The target is the large subunit of a bacterial 2-oxoglutarate carboxylase, or a portion of it: MKKFNITVNGVSYEVEVEEIKDGTAASRPATPAVEAKSAATPAKPVTKPVAAPVSGDTTVEAPMPGNIWKILVREGQEVKEGEVLVILEAMKMENEIYAPVSGKIAGIHVSEGASVNGGDLLISLK

The starting design is an 83-residue minibinder: SRKFKAFRVRISKPGLSPLEQMFITLVAAALAQAGIDGATITVPEATPEGYKEGFDQVRELVKDDDDALAMNDEAEDFALANS

Modelled complex:
């Protein structure tokens, strides 16, 4: 693991970088095999448009264009500040997207495998 | 052939703007590619010109590592295309 100090506009950040090695070799995050069956009707275009974050919701946006590799949380799940919500793959990097505050997941606006742009809404917290 | 490593990047503070997080992630990965640890990069402004200075600083630090140079150059191109 390596650490760097990067200062932008007078604000300093400590950055930790870990090389991804064979430790996760071929172990794509195990898809919970549960979805392989009893998918009642995953073909239904069910997702109600959960469009409107309500006043007071905290939003989590993509920091850069990339692909959603993994979503680690579900709607209604309680999370703590600093807990990893989503992993975004970009430029051969796994970027962990953290909860900015403790709260409950109000909405998940992307799917695993989806392409996103910088600034796209990923998660709403309440 | 060129060989870019894969990295997981963690930033100590939440609440970064998307552009800031993108920049910090990209330069940290390039430094790590070169095997550098403990480097400091200073960007005077959160502007395209300031970010270019950041990439230039990294370029000087990794100038003896062709793979890290290529990664930094690709990172700068990626940032420009998405800023």
């Amino acid at each position: 693991m390596k650490k760097f100090n990067i200062t932008v506009n007078g604000v300093s950040y400590e950055v930790e970088v870990e090389e991804i090695k064979d430790g996760t070799a071929a172990s794509r995050p195990a898809t919970p095999a549960v979805e392989a069956k009893s998918a009642a009707t995953p073909a239904k275009p069910v997702t109600k448009p959960v469009a409107a974050p309500v006043s007071g919701d905290t939003t989590v946006e993509a920091p850069m264009p990339g692909n959603i590799w993994k979503i680690l949380v579900r709607e209604g799940q309680e999370v703590k500040e600093g807990e990893v919500l989503v992993i975004l793959e970009a430029m051969k990097m796994e970027n962990e997207i953290y909860a900015p505050v403790s709260g409950k997941i109000a909405g998940i606006h992307v799917s695993e495998g989806a392409s996103v742009n910088g600034g796209d809404l990923l998660i709403s917290l309440k | 052939s060129r060989k870019f490593k894969a990295f997981r990047v963690r930033i100590s503070k939440p609440g970064l703007s998307p552009l800031e997080q993108m920049f910090i992630t990209l330069v940290a990965a390039a430094l790590a590619q070169a095997g550098i640890d403990g480097a400091t990069i200073t960007v005077p402004e959160a502007t395209p010109e300031g970010y270019k200075e950041g990439f230039d600083q990294v370029r000087e630090l990794v100038k003896d590592d062709d793979d890290a140079l290529a990664m930094n150059d690709e990172a700068e191109d990626f940032a420009l295309a998405n800023s």

The site combines the target's N-terminal strands with patches around its M64 and M91 to Y98. The binder's two strands pair with target strands, its first helix lies against target F4, I6, V8 and M93, and its third helix reaches target P65 and M91. All structures and outcomes here are computational predictions, not assay results.

The first edit is A6P, at a loop alanine that touches target I20 and hydrogen-bonds to its backbone. This variant is expected to bind about as well as the starting design, which remains the current lead. Proline preserves the same contacts with target I20.

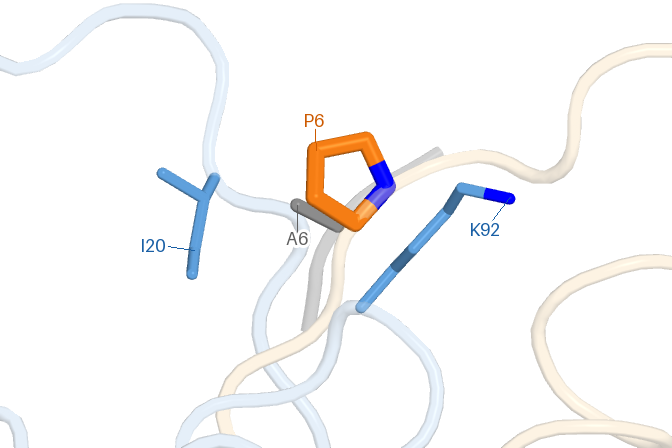
A6P near target I20 and K92, with the old side chain gray, the new one orange and target residues blue. In every panel, a dashed line is a polar contact in that particular model; the text goes by what most predictions agree on, which may be fewer bonds.

R8M replaces a first-strand arginine that touches target I20 and forms salt bridges with target E94 and E96. Its predicted effect is to improve binding, and it becomes the current lead. Methionine lies against the same residues, and binder F7 gains a backbone hydrogen bond with target K92. Nonpolar packing may be worth more here than salt bridges, which carry a desolvation cost.

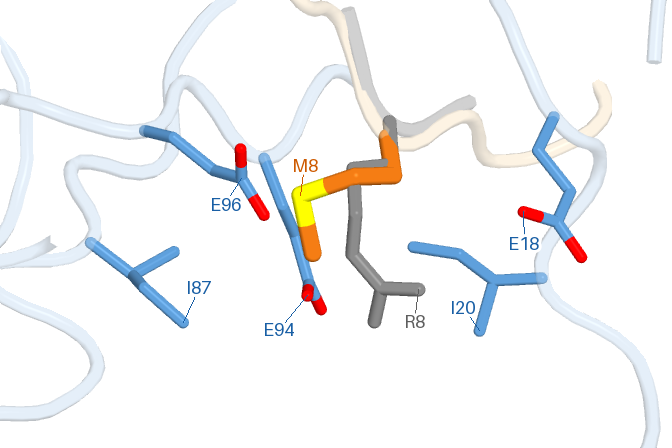
R8M among target E18, I20, I87, E94 and E96.

L16A shortens a loop leucine resting on target Y13, while M71R replaces a third-helix methionine that grazes target M91 and K92. Next to the current lead, this variant is predicted to bind better, and both edits are kept. Alanine stays against target Y13 and hydrogen-bonds to it through its own backbone, while arginine bonds to the backbone of target M91. Either could explain the gain.

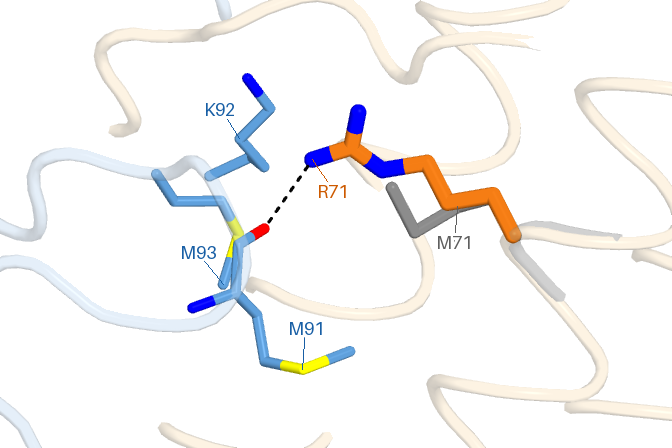
M71R near target M91, K92 and M93, with the old binder laid onto the new pose.

M8R restores arginine beside target I20, E94 and E96, and F78E replaces a third-helix ring touching target M64, P65 and M91. If tested, the pair is expected to come out behind the current lead. The salt bridges return, but glutamate misses target M64. Lost nonpolar packing at either position may be responsible.

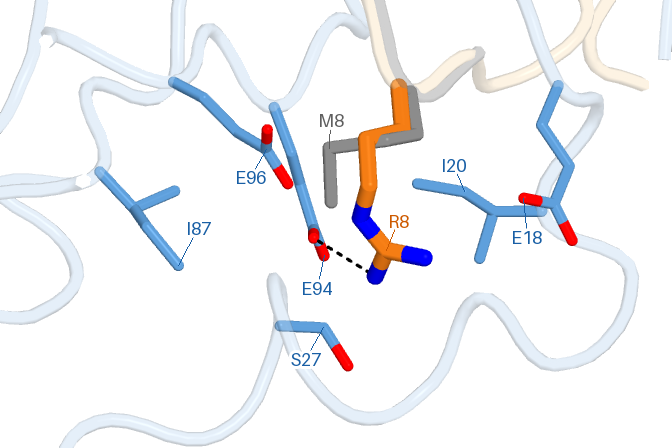
M8R among target E18, I20, E94 and E96.

A6P is now tried on the current lead, whose alanine holds target I20 only through the backbone. The variant is predicted to bind about as well, and is set aside. Proline adds contact with target I20 and A25, apparently to little benefit.

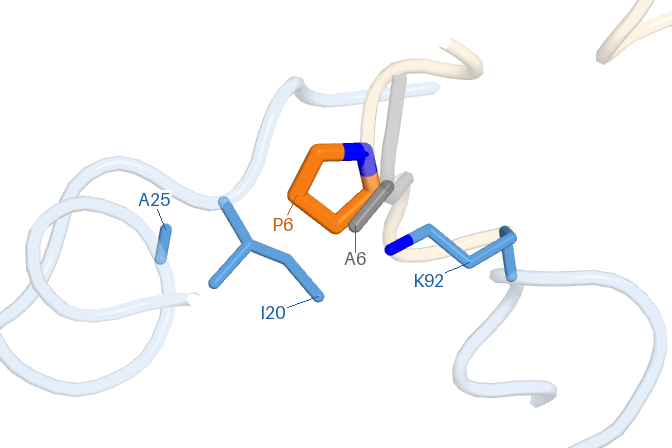
A6P near target I20, A25 and K92.

The same A6P edit, beside target I20, is paired with E74M, at a third-helix glutamate that skims target M91. The predicted effect on binding is essentially nothing, and neither is kept. Proline meets target I20 and methionine settles against target M91, so added contact alone need not help.

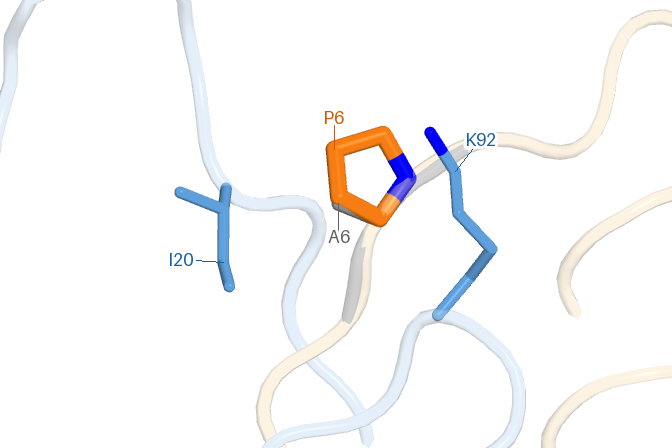
A6P beside target I20 and K92.

R2K and F4W alter the binder's N-terminal loop, where the arginine has no lasting partner and the phenylalanine touches target K92. Next to the current lead, the variant is predicted to bind better, and both edits carry forward. Tryptophan spans target M91 and K92, while lysine stays unengaged. The larger ring is the plausible cause, though it is not tried alone.

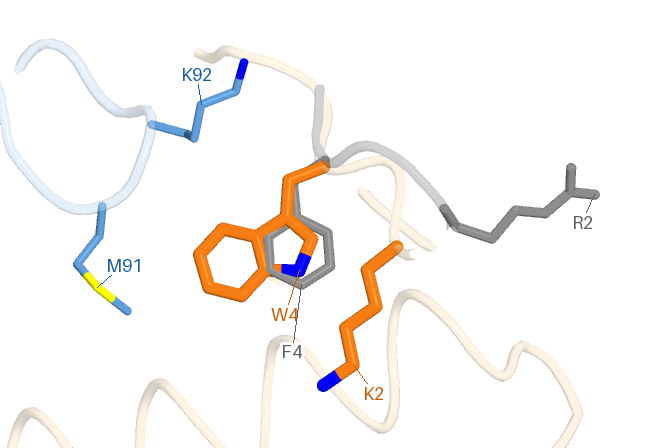
F4W and R2K, with target M91 and K92.

In the first helix, E20I and T25Y replace residues touching target V8 and M93, respectively. If tested, this variant is expected to fall behind the current lead. Isoleucine adds target Y13, and tyrosine reaches target P63, M64, N95 and the E96 backbone. However, binder L26 loses target M93 and binder A28 loses target V15, suggesting that the added bulk shifts the helix.

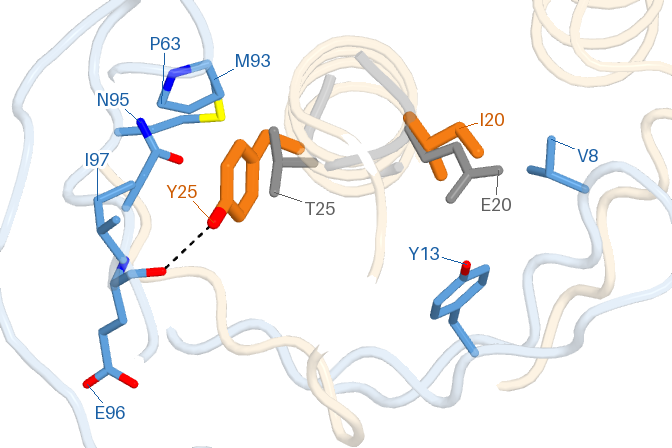
T25Y and E20I, with target V8, Y13, P63, M93, N95 and E96.

L26I changes a first-helix leucine against target M91 and M93, and L31I another against target F4. The variant is predicted to bind less avidly than the current lead. Position 31 keeps its partner, but position 26 loses target M91, and binder V27 loses target I6. Branching nearer the backbone may fit this helical face less well.

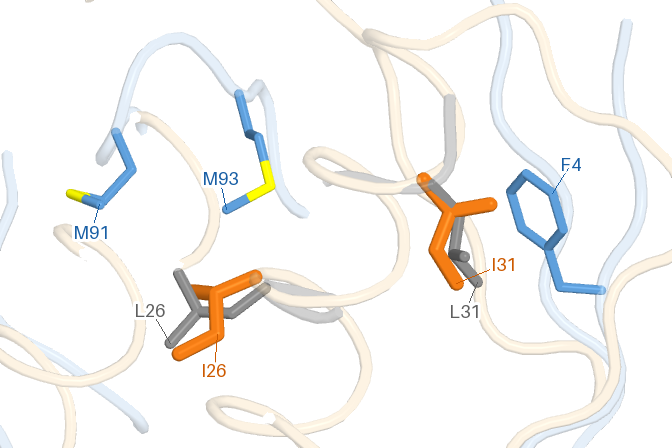
L26I and L31I against target F4, M91 and M93.

A6P and E74M, beside target I20 and M91, return with L19A and A70E, at helix positions with no stable target contact. The predicted effect is improved binding, and all four edits enter the current lead. Proline touches target I20, methionine only brushes target M91, and binder V9 gains a backbone hydrogen bond with target E96. Since A6P with E74M was neutral earlier, the other edits may contribute, but they still contact nothing on the target, and the cause is unclear.

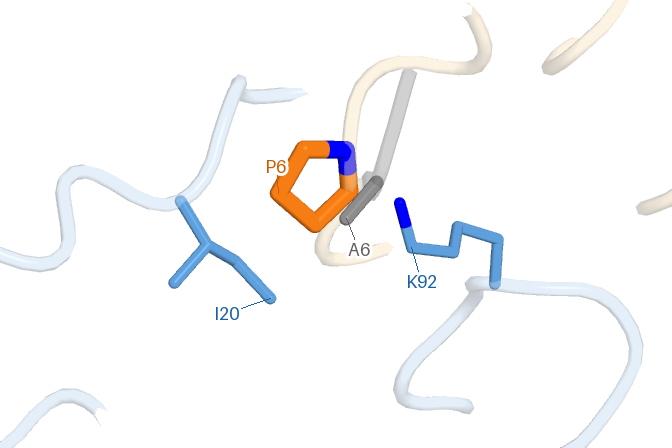
A6P alongside target I20 and K92.

M8R, V27A, R71M and M74E together change the methionine beside target E94 and E96, a valine on target I6, and the arginine and methionine near target M91. Next to the current lead, this variant is predicted to bind far worse. Salt bridges return at position 8, but alanine hardly reaches target I6 and the hydrogen bond to target M91 disappears. The first strand also loses backbone bonds to target K92 and E94. Weaker strand pairing may matter, though no single edit can be blamed.

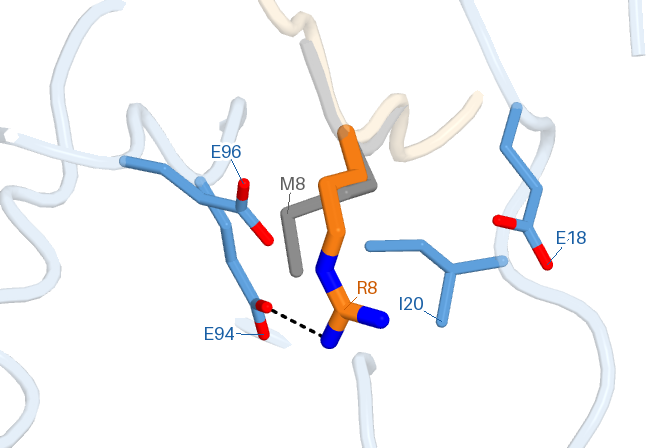
M8R beside target E18, I20, E94 and E96.

F7K replaces a first-strand phenylalanine whose ring lies on target V17 and E19 and whose backbone bonds to target K92 and E94. If tested, it is expected to come out far behind the current lead. Lysine retains target E19 but loses target V17, and backbone pairing with target K92 and E96 lapses. The ring probably helps seat this strand.

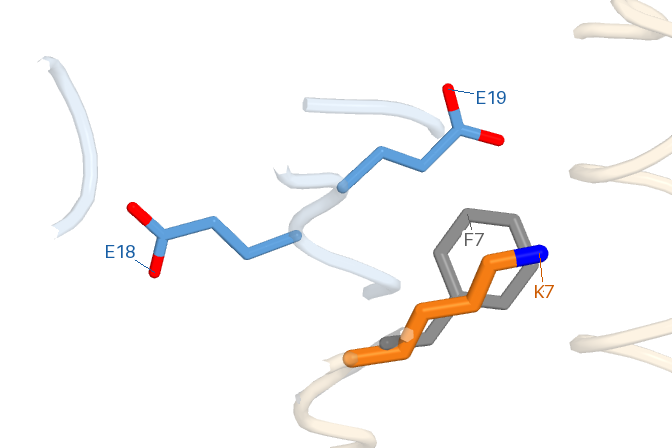
F7K near target E18 and E19, with the old binder laid onto the new pose.

R10D reverses the charge of a first-strand arginine salt-bridged to target E96, while N82I changes a third-helix contact with target P65. The variant is predicted to bind far less avidly than the current lead. Isoleucine keeps its partner, but aspartate sits close to target E16 and E96. Repulsion among these carboxylates is the likeliest explanation, although N82I may contribute.

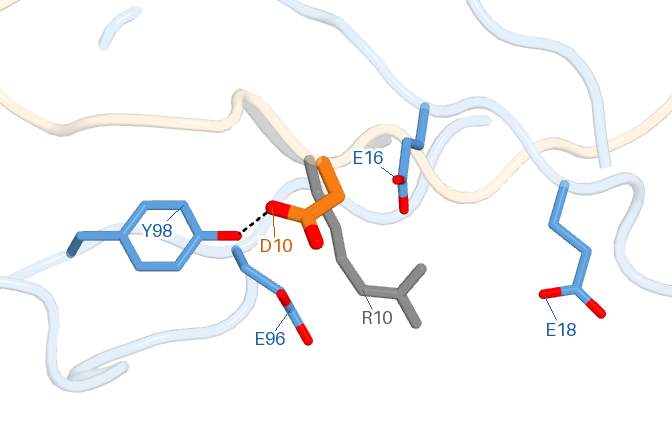
R10D among target E16, E18, E96 and Y98.

R10K, E20Q, D37A and I41V alter residues that touch target E96, V8, K2 and I6, respectively. Their predicted effect is to reduce binding. Glutamine keeps its contact, but lysine forms no salt bridge, alanine gives up a hydrogen bond to the backbone of target K3, and valine falls short of target I6. These losses may add up.

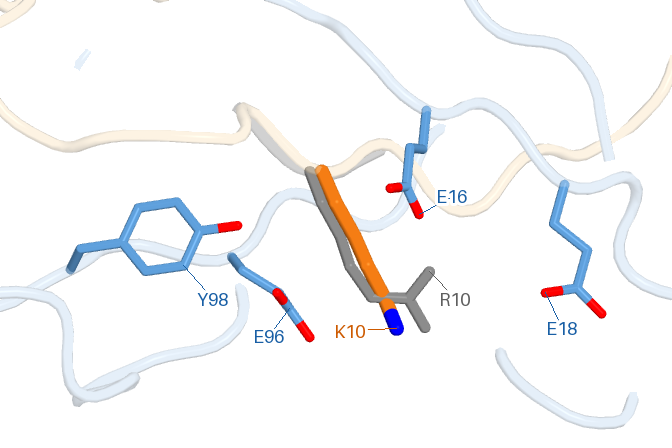
R10K among target E16, E18, E96 and Y98.

F23L replaces a first-helix ring on target I6 and V8, and E45Q a loop residue at the fringe of target N9. Next to the current lead, the variant is predicted to bind worse. Glutamine stays peripheral, leucine keeps only target V8, and binder I41 and V43 lose packing against target I6 and V8. The ring may hold this nonpolar cluster together.

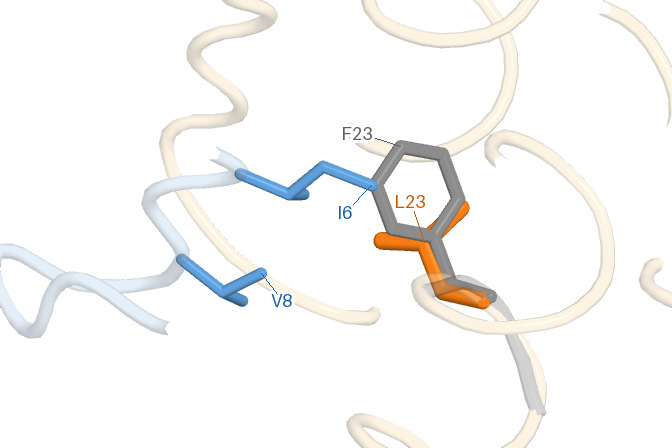
F23L beside target I6 and V8.

R10N removes the arginine paired with target E96, and P18M a first-helix proline on target P63. If tested, this variant is expected to trail the current lead by a wide margin. Methionine extends to target E61 and G119, while asparagine touches target E96 and Y98 without a salt bridge. Aspartate and lysine at position 10 also lose that bridge, which suggests it matters, though each replacement comes with other edits.

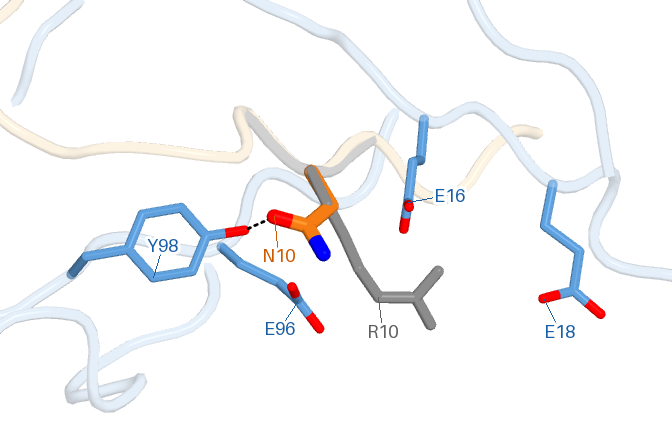
R10N among target E16, E18, E96 and Y98.

F7E puts an acid in place of the ring on target V17 and E19. The variant is predicted to bind far less avidly than the current lead. Glutamate keeps its backbone bonds and target V17, but loses target E19. It probably suffers both from lacking a flat surface and from having acidic neighbours.

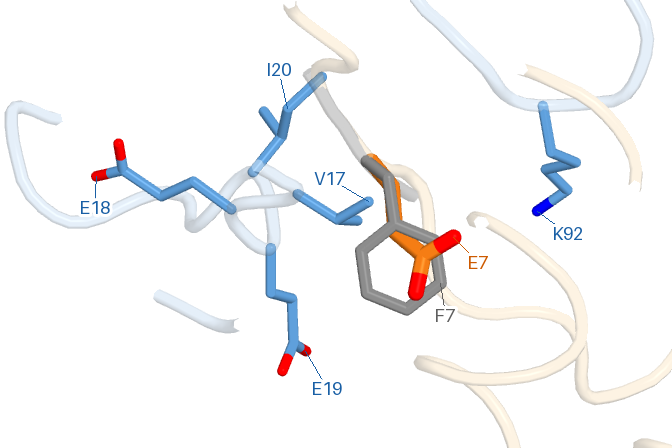
F7E near target V17, E18, E19, I20 and K92.

F7Y adds a hydroxyl to that same ring over target V17 and E19. Predicted binding is essentially unchanged, and the current lead stays. Tyrosine reproduces the contacts of phenylalanine, supporting the inference that this position needs an aromatic side chain.

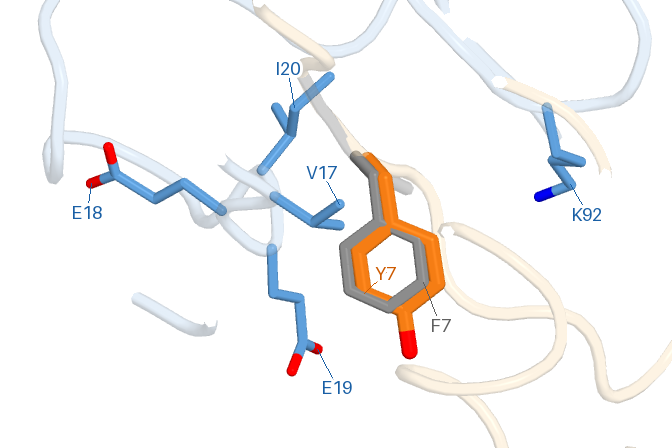
F7Y near target V17, E18, E19, I20 and K92.

A16R lengthens the loop alanine that touches target Y13. Next to the current lead, the variant is predicted to bind equally well, and is not adopted. Arginine touches target V11 and hydrogen-bonds to the backbone of target V8, but binder I24 loses its contact with that valine. Gains and losses may cancel.

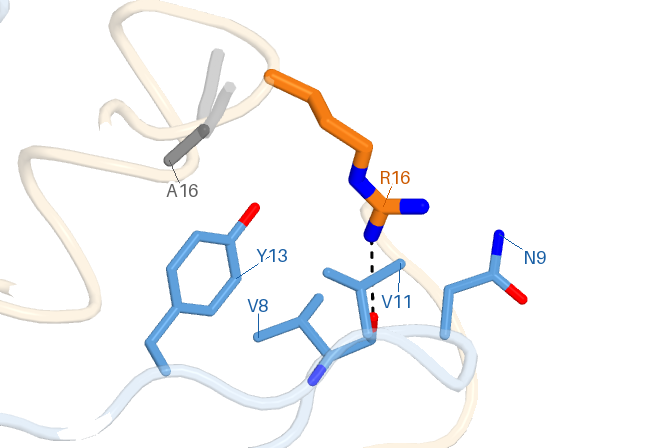
A16R near target V8, N9, V11 and Y13.

The best design overall carries R2K, F4W, A6P, R8M, L16A, L19A, A70E, M71R and E74M. Its interface is modelled with confidence, and it is predicted to bind far better than the starting design: SKKWKPFMVRISKPGASPAEQMFITLVAAALAQAGIDGATITVPEATPEGYKEGFDQVRELVKDDDDALERNDMAEDFALANS

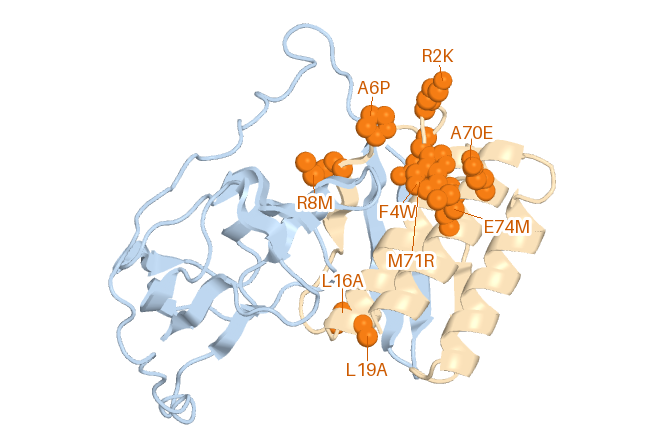
The final complex, with the target pale blue, the binder pale orange and side chains that differ from the start as orange spheres.

The predictions favor a binder whose first strand pairs with the target on both sides, along target E16 to I20 and K92 to E96. That strand does best with phenylalanine or tyrosine at position 7, methionine rather than arginine at 8, and arginine at 10 facing target E96. Over the target's nonpolar patches, the predictions favor keeping binder F23, T25, L26, V27, L31, I41 and F78, with tryptophan at 4 and arginine at 71 engaging the target's M91 loop. Only the preferences at 7 and 8 rest on single edits; the others are inferred from combinations.

The predictions argue against charge at binder position 7, acid at 10 or 78, a bulky ring at 25, and shorter side chains over target I6. Added contacts appear to be worth little when they disturb the strand pairing or helix packing already in place.